User: The site on this cysteine hydrolase features a proline at the start of a helix. What can a binder do with it?

Advisor: A proline ring offers a small nonpolar surface to rest against, here surrounded by polar and charged residues. All effects on binding are estimated from modeled structures, and none has been tested experimentally.

User: The target sequence is: MKKALIVIDVQNYFINEHTAHIPSRIAEYIGRNGSEYGAVLFTKFVNNEKSNFFLAHGWDKCTEPPETDIHPTLARLANNGNSHVFEKDTFSAFKNQRLVDVLRKKGINEIHLCGTDTEACVLSSAYDGFDLGFTVKVLTDLCGTMNGAEFQESAKKIIEWTFERPAANNARKTMP

The starting 64-residue minibinder is: NDFSYDFKNDAYTLKSEEPYRAFISALEDAVDEAESVGDEDSAEYFSSRKEAVERSLAEFLAEQ

Predicted starting complex, target first:
């Protein structure tokens, strides 16, 4: 089984008292487990005037450095010669077609997700990854949300119900 | 999302002193992390953000 780790939006803007521990936890995890992955990929949320965040909600944050920079603890891992960084202005990482193409070319059929925010970009990417035929695992201990414990626990319940069930993954085994 | 972190106001409206201090402490750690790898732009960002939260804390305390 060939798997990839996708580190979602762990950037300066998304750091607060609820997420500050996430960058180092992910760095430690990659140090211990990274060689078990066929790829370790990073996404980077970069907002702009054409995004639905701007157009529908008037939310104009996280448009440029240093807000958009990947957190310093992860920056060297993201810029490693075997790592890829994929920009998006959407919730789901899988709206970036180049990300999907890289996973397909590498023969990846299982994705592990971590990063921020648990209930937003992480959860939406988990559903899209599932709908695209990947086996999906969300590493909830490596996920955090700026919105605090109540949102984190709610997202974990949804994730565990949806992606910890064997039946949710069986369709992938019959896909080409 | 209108109900999270208060992205629209870029500030916390908090009921006690402790959350402000927790945020300040997290930002101090982020400054140290950025400095340890030589990322001056990120360190300056986190330091400036910390100063904004410190002002919010001072305003909160003044209204007690």
């Amino acid at each position: 089984m060939k798997k990839a780790l996708i580190v979602i939006d762990v950037q300066n803007y998304f750091i607060n008292e609820h997420t500050a521990h996430i960058p180092s936890r992910i760095a430690e995890y990659i140090g211990r487990n990274g060689s078990e992955y066929g790829a370790v990929l990073f996404t980077k949320f970069v907002n702009n005037e054409k995004s639905n965040f701007f157009l529908a909600h008037g939310w104009d944050k996280c448009t440029e450095p240093p807000e958009t920079d990947i957190h310093p603890t992860l920056a060297r891992l993201a810029n490693n010669g075997n790592s890829h960084v994929f920009e998006k202005d959407t919730f789901s990482a899988f709206k970036n077609q180049r990300l999907v193409d890289v996973l397909r070319k590498k023969g990846i059929n299982e994705i592990h997700l971590c990063g921020t925010d648990t209930e937003a970009c992480v959860l939406s990417s988990a559903y899209d990854g599932f709908d695209l035929g990947f086996t999906v695992k969300v590493l909830t201990d490596l996920c955090g949300t700026m919105n605090g414990a109540e949102f984190q626990e709610s997202a974990k319940k949804i994730i565990e119900w949806t992606f910890e069930r064997p039946a949710a993954n069986n369709a992938r085994k019959t896909m080409p | 999302n209108d109900f999270s972190y208060d992205f629209k106001n870029d500030a916390y409206t908090l009921k006690s002193e402790e959350p402000y201090r927790a945020f300040i402490s997290a930002l101090e750690d982020a400054v140290d992390e950025a400095e340890s790898v030589g990322d001056e732009d990120s360190a300056e960002y986190f330091s400036s953000r910390k100063e904004a939260v410190e002002r919010s804390l001072a305003e909160f305390l003044a209204e007690q």

Each mutant is compared with the best design so far, the parent. What do F46L and R49S, in the binder's second helix, do?

Advisor: Predicted binding is greatly reduced. In the parent, Phe46 lies against the target's Asn12, Ile15 and Pro72, and Arg49 hydrogen bonds to the backbone of target Tyr13. The mutant cannot be placed reliably. Leucine offers less surface and serine less reach, so either could be responsible.

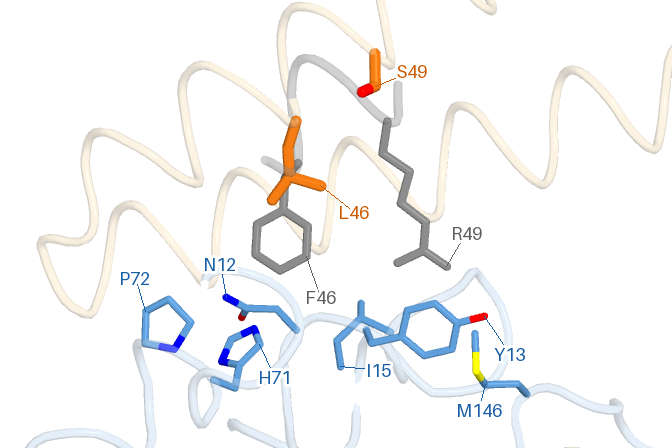
F46L and R49S near target Asn12, Tyr13, Ile15 and Pro72, with old side chains gray, new ones orange and target residues blue. Throughout, dashed lines are the polar contacts of just the one model drawn; the text goes by what most predictions agree on, which may be fewer bonds.

User: What about D10N in the binder's opening loop, with Y45M in the second helix?

Advisor: The pair is computed to be strongly unfavorable, with no dependable binding position. Asp10 only grazes target Tyr13 and Lys61, whereas Tyr45 spreads across Asn12, Pro66 and Glu67. Trading that broad ring for flexible methionine is the likelier cost, though Asp10 also loses its charge.

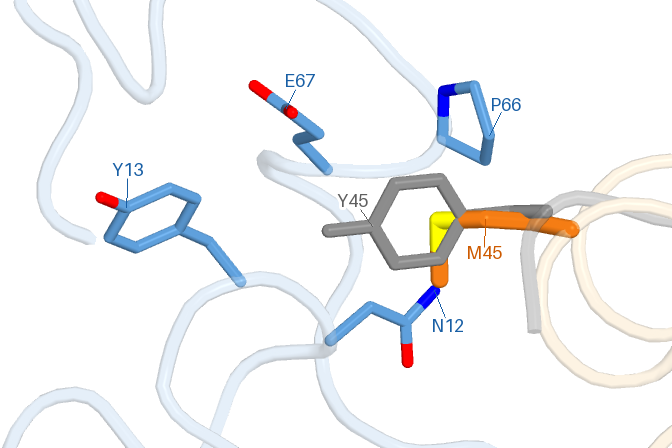
Y45M beside target Asn12, Tyr13, Pro66 and Glu67.

User: And F7R in the opening loop, with D41Y in the second helix?

Advisor: This mutant is far inferior by the score, and its placement is uncertain. The binder's Phe7 rests against target Trp59, an aromatic pairing that charged arginine may reproduce poorly. Asp41 merely brushes target Pro66, but the effect of a bulky tyrosine there cannot be separated out.

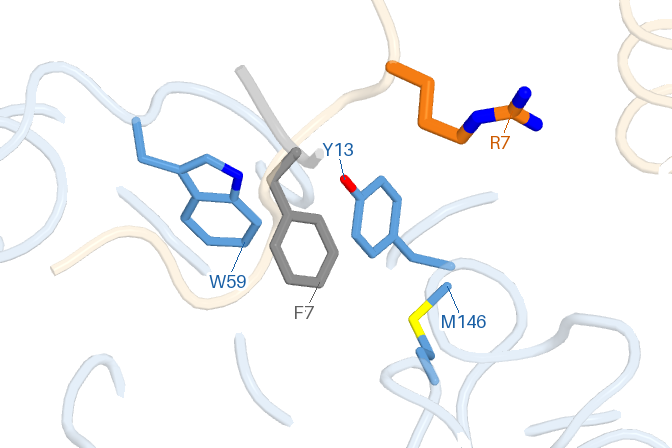
F7R with target Tyr13, Trp59 and Met146.

User: How do S42A and Y45R, both in the second helix, fare?

Advisor: Predicted binding is sharply reduced. Ser42 hydrogen bonds to target Asn12 and touches Pro72, and alanine lacks the hydroxyl for that bond. Arginine at 45 might in principle pair with target Glu67, but it replaces the ring against Pro66, and no credible complex emerges to show such a pairing.

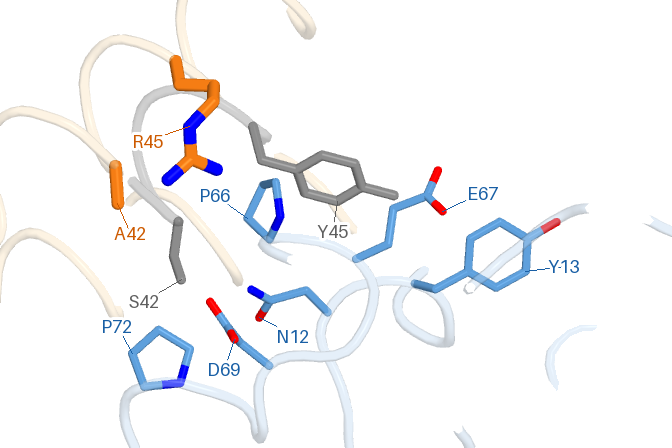
S42A and Y45R among target Asn12, Pro66, Glu67 and Pro72.

User: Take D39Y, in the loop between the helices, with F46A.

Advisor: The combination is computed to be highly unfavorable, leaving the binding geometry unresolved. Both parent residues touch target Pro72. Alanine removes the whole Phe46 ring, plausibly leaving a gap beside Asn12 and Ile15, while tyrosine may be awkward in the short turn.

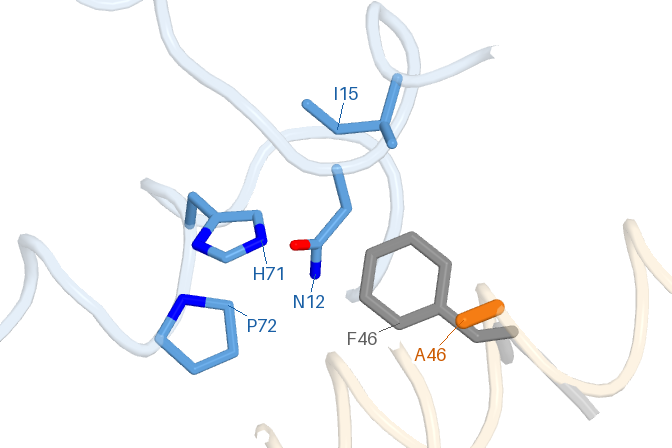
F46A facing target Asn12, Ile15, His71 and Pro72.

User: What happens with P19A and A22M in the first helix?

Advisor: Predicted binding is essentially unchanged, so the parent stays. Position 19 still skims target Glu17, and Met22 leans on it as Ala22 does. The binder shifts and its Phe7 picks up target Lys61, without net benefit. A longer nonpolar side chain may have little to gain beside a glutamate.

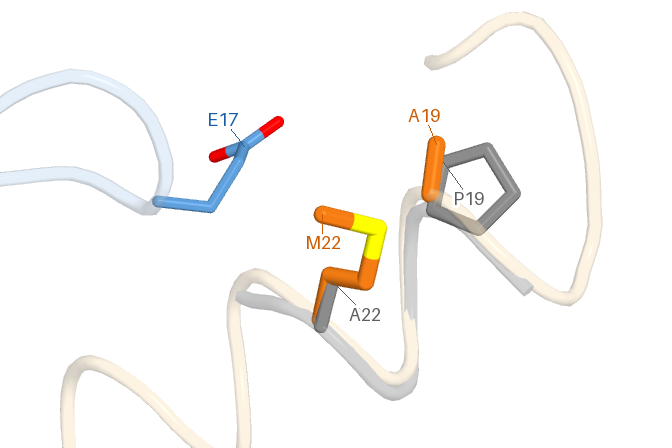
P19A and A22M next to target Glu17.

User: Consider Y5F and F7E in the opening loop, E33Q in the first helix and S48N in the second.

Advisor: The mutant is inferior by the score and has no trustworthy placement. In the parent, Tyr5 lightly touches target Tyr13 and Asn147, Phe7 meets Trp59, Glu33 hydrogen bonds to His71, and Ser48 has no consistent partner. Swapping a ring for a carboxylate beside tryptophan is a reasonable suspect, but it is not isolated.

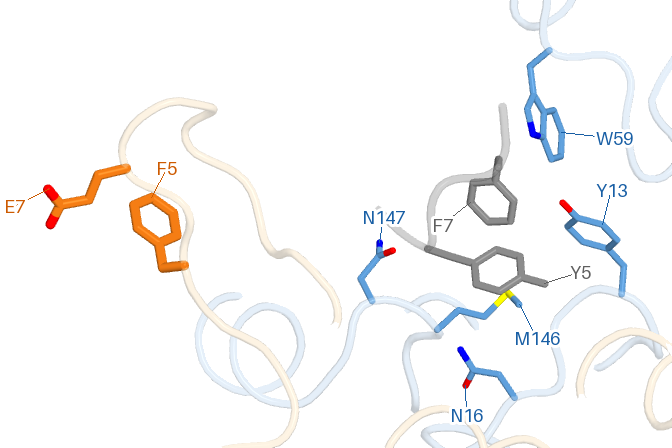
Y5F and F7E near target Tyr13, Trp59 and Asn147.

User: What of S4D and K8D, both in the opening loop?

Advisor: Predicted binding is reduced, and the binder finds no clear position. Ser4 and Lys8 make only glancing contact with target Asn147 and His57, respectively, which does not explain the loss. Added negative charge may disturb an already acidic loop.

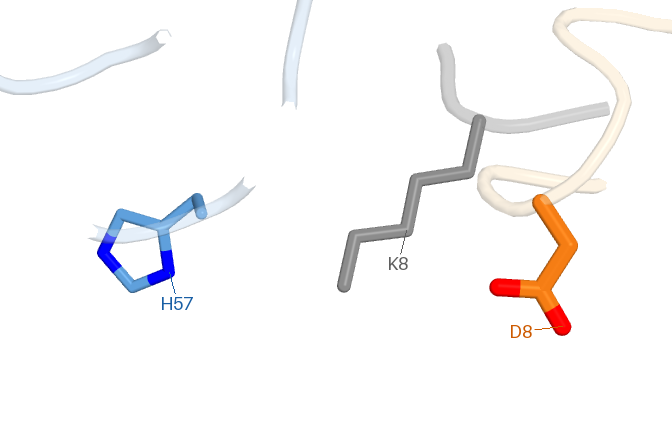
K8D beside target His57.

User: Suppose we combine K8E in that loop, F23L and E33K in the first helix, and Y45H.

Advisor: That set is computed to be very unfavorable, with no reliable bound arrangement. It shrinks Phe23, which covers target Asn16 and Glu17, and the Tyr45 ring by Pro66. It also reverses the charges of Lys8, near His57, and Glu33, the partner of His71. Any of these could contribute.

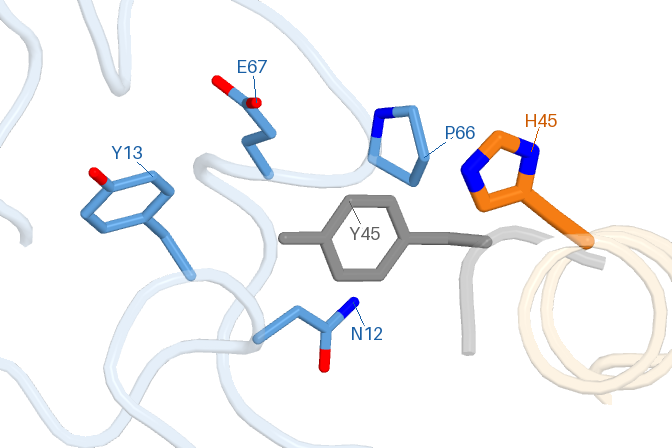
Y45H with target Asn12, Tyr13, Pro66 and Glu67.

User: How about D10Y and Y12F in the opening loop, A34G in the first helix, and Y45A?

Advisor: By the score, this mutant is much inferior, and its docking is indeterminate. Asp10 and Tyr12 sit at the fringe, the latter near target Asn16 and Met146. The other substitutions strip away Ala34's methyl against target Pro72 and Tyr45's ring, which more plausibly explains the loss. Glycine may also loosen the helix.

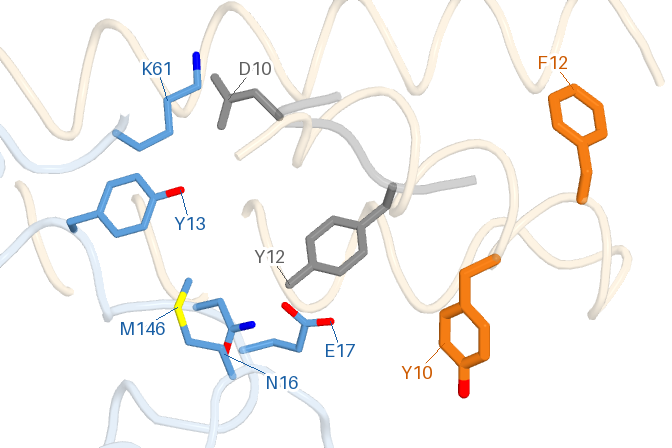
D10Y and Y12F near target Tyr13, Asn16, Lys61 and Met146.

User: What do V37L, at the end of the first helix, and D41K do?

Advisor: Predicted binding is improved, and this mutant becomes the parent. Val37 touches target Pro72, while the longer Leu37 also reaches Arg76. Lys41, like the aspartate, only brushes Pro66, and the binder's Glu33 loses its hydrogen bond and contact with His71. Leucine's reach is a plausible cause, although lysine could help by offsetting nearby acidic residues.

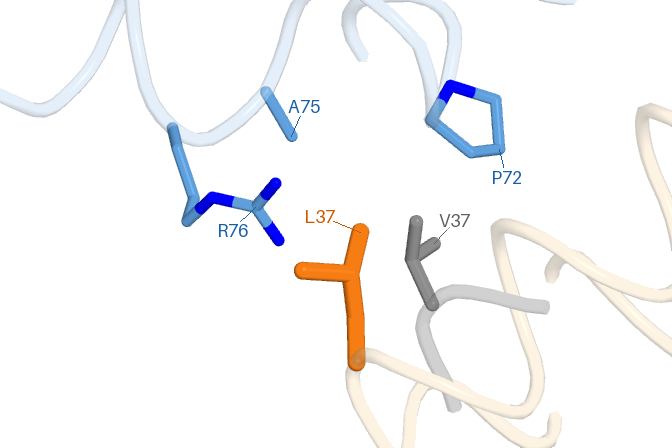
V37L against target Pro72, Ala75 and Arg76.

User: On that parent, what about K8L and Y12Q in the opening loop, with A30Y and L37F in the first helix?

Advisor: Together they are computed to be severely unfavorable, and no convincing complex forms. Lys8 has no regular partner here, and Tyr12 just grazes target Glu17. Ala30 lies near His71 and Pro72, and Leu37 meets Pro72 and Arg76, so two new rings may crowd that patch.

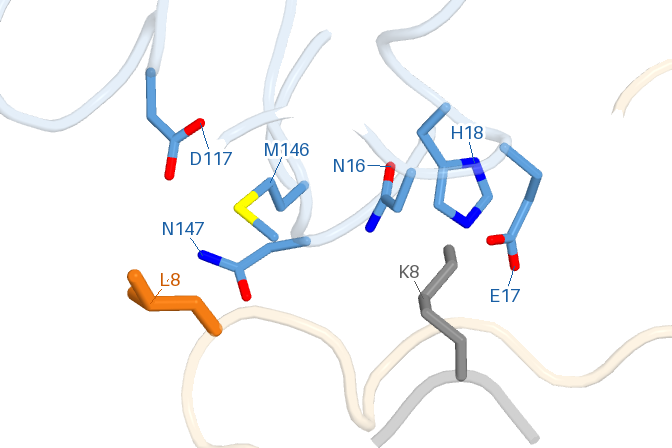
K8L with target Asn16, Glu17, His18 and Met146.

User: And F3N in the opening loop, with D29E in the first helix?

Advisor: The mutant is superior by the score and is carried forward. Neither residue at position 3 makes a lasting target contact, while the longer Glu29 just reaches target Ser24, which Asp29 does not. The binder shifts: Ser4 hydrogen bonds to target Glu17, Leu14 settles against it, and the Ser36 backbone bonds to Arg76. The benefit may therefore be indirect.

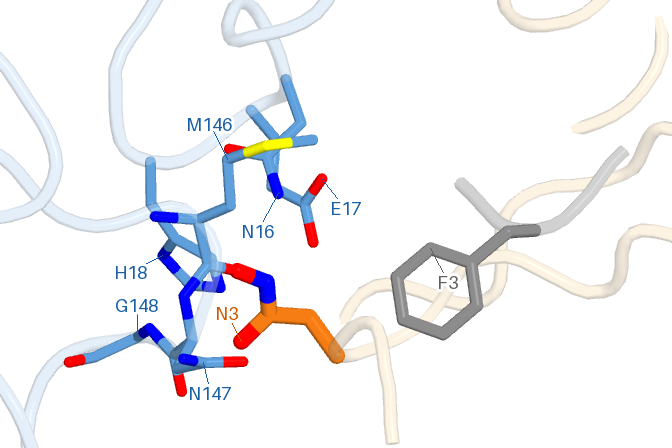
F3N near target Glu17, His18, Met146 and Asn147.

User: What is the effect of L37Y with S42K?

Advisor: Predicted binding is heavily reduced, with no well-defined placement. Tyrosine puts a rigid ring where Leu37 meets target Pro72 and Arg76, and lysine puts a long charged chain where Ser42 bonds to Asn12. Either may be too large for its space.

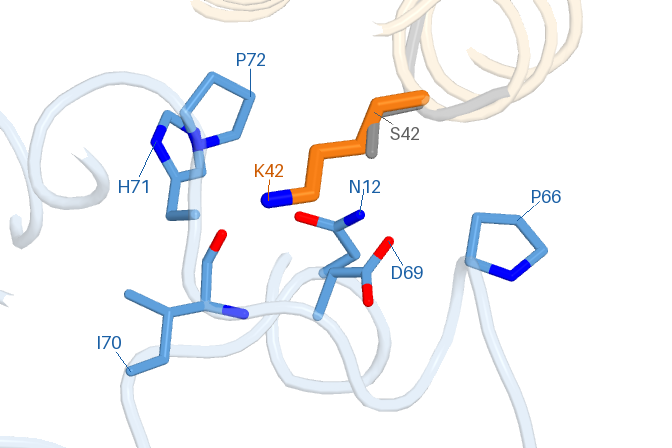
S42K among target Asn12, Asp69, His71 and Pro72.

User: Now take N3Q, E33A, L37G and Y45M.

Advisor: These are computed to be strongly unfavorable, and the binder sits differently. Position 3 still has no steady partner. Glu33's contacts with target Pro72 and Thr73 disappear, as do Leu37's with Pro72 and Arg76. Met45 keeps tyrosine's partners, Asn12, Pro66 and Glu67, so the lost grip of the first helix is the more apparent explanation.

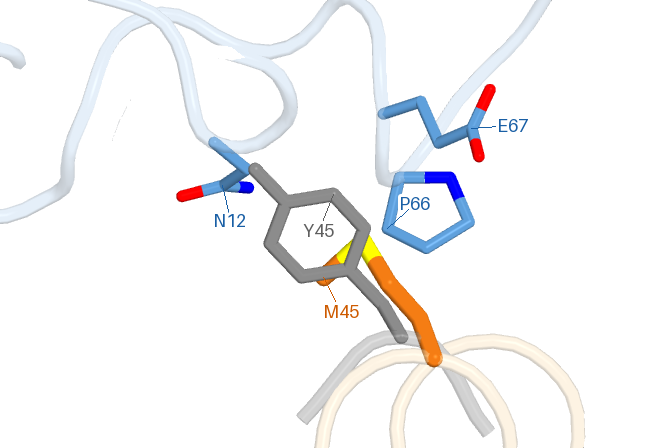
Y45M facing target Asn12, Pro66 and Glu67.

User: How does a mutant with K15G in the opening loop, A26D and S36D in the first helix, and S42T compare?

Advisor: It is computed to be favorable and becomes the parent. Asp36 forms a salt bridge with target Arg76, replacing a backbone hydrogen bond. Asp26 keeps alanine's contact with Ala20 and adds His21. Thr42 gives up serine's bond to Asn12 and touches Pro72, while position 15 stays without a target partner.

Elsewhere, the binder's Tyr12 meets target Glu17 and Arg49 bonds to the Ile15 backbone, although Asp2 comes near the like-charged Glu17. The salt bridge is an appealing explanation, but no substitution can take sole credit.

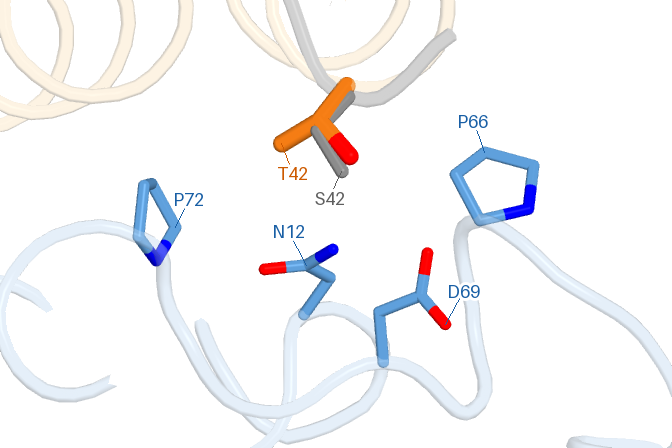
S42T beside target Asn12, Pro66, Asp69 and Pro72.

User: What about A34G with F46Y?

Advisor: Predicted binding is greatly reduced. Gly34 retains only a trace of alanine's contact with target Pro72. Tyr46 gains a hydrogen bond to Asn12 and still touches His71 and Pro72, but loses Ile15. The binder shifts, breaking the bonds from its Asp2 to target His18 and its Ser4 to Glu17, though also relieving the Asp2 repulsion. The new hydrogen bond apparently cannot offset these losses.

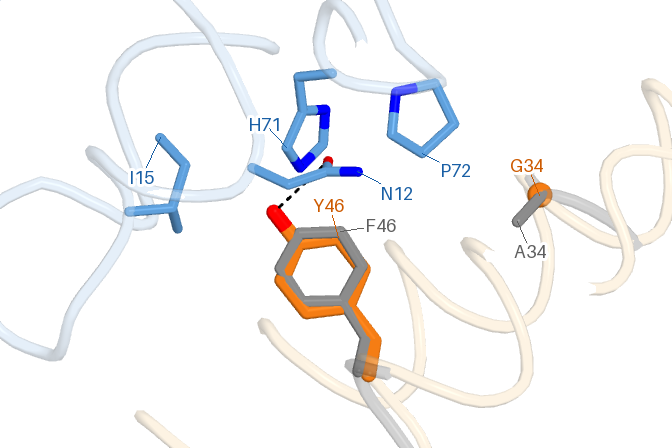
A34G and F46Y with target Asn12, Ile15, His71 and Pro72.

User: Which design is best overall?

Advisor: It carries F3N, K15G, A26D, D29E, S36D, V37L, D41K and S42T. Its interface is modeled with confidence, and its predicted binding is much improved over the start.

Its sequence is: NDNSYDFKNDAYTLGSEEPYRAFISDLEEAVDEAEDLGDEKTAEYFSSRKEAVERSLAEFLAEQ

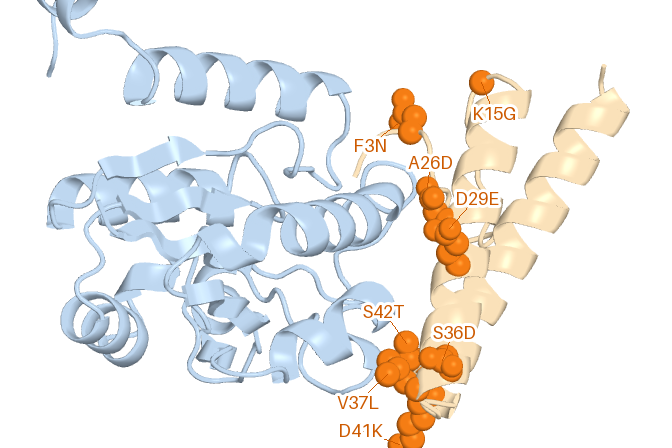
The final complex, with the target pale blue, the binder pale orange and the substituted side chains as orange spheres.

User: So what does this target want from a binder?

Advisor: The predictions favor snug coverage of target Pro72 by the binder's Glu33, Ala34, Leu37, Thr42 and Phe46. That suggests a small side chain at 34, a branched aliphatic one at 37, a compact one at 42, and phenylalanine at 46, where it also reaches target Ile15. Tyrosine at 45 spans target Asn12, Pro66 and Glu67, and Phe23 covers Asn16, Glu17 and Ala20.

Around this core, they favor an acid at 36 for target Arg76, Asp26 by His21, and hydrogen bonds from Glu29 to Ser24, Arg49 to the Ile15 backbone, and the binder's N-terminal loop to Glu17, His18 and Asn147. Two like-charge pairs remain, binder Asp2 with target Glu17 and binder Asp39 with target Asp69.

Mutants fare poorly when they replace Phe7, Tyr45 or Phe46, put glycine at 34 or 37, or bring rings or lysine into the space around Pro72. Since every mutant combines substitutions, these are inferred preferences, with no single position tested alone.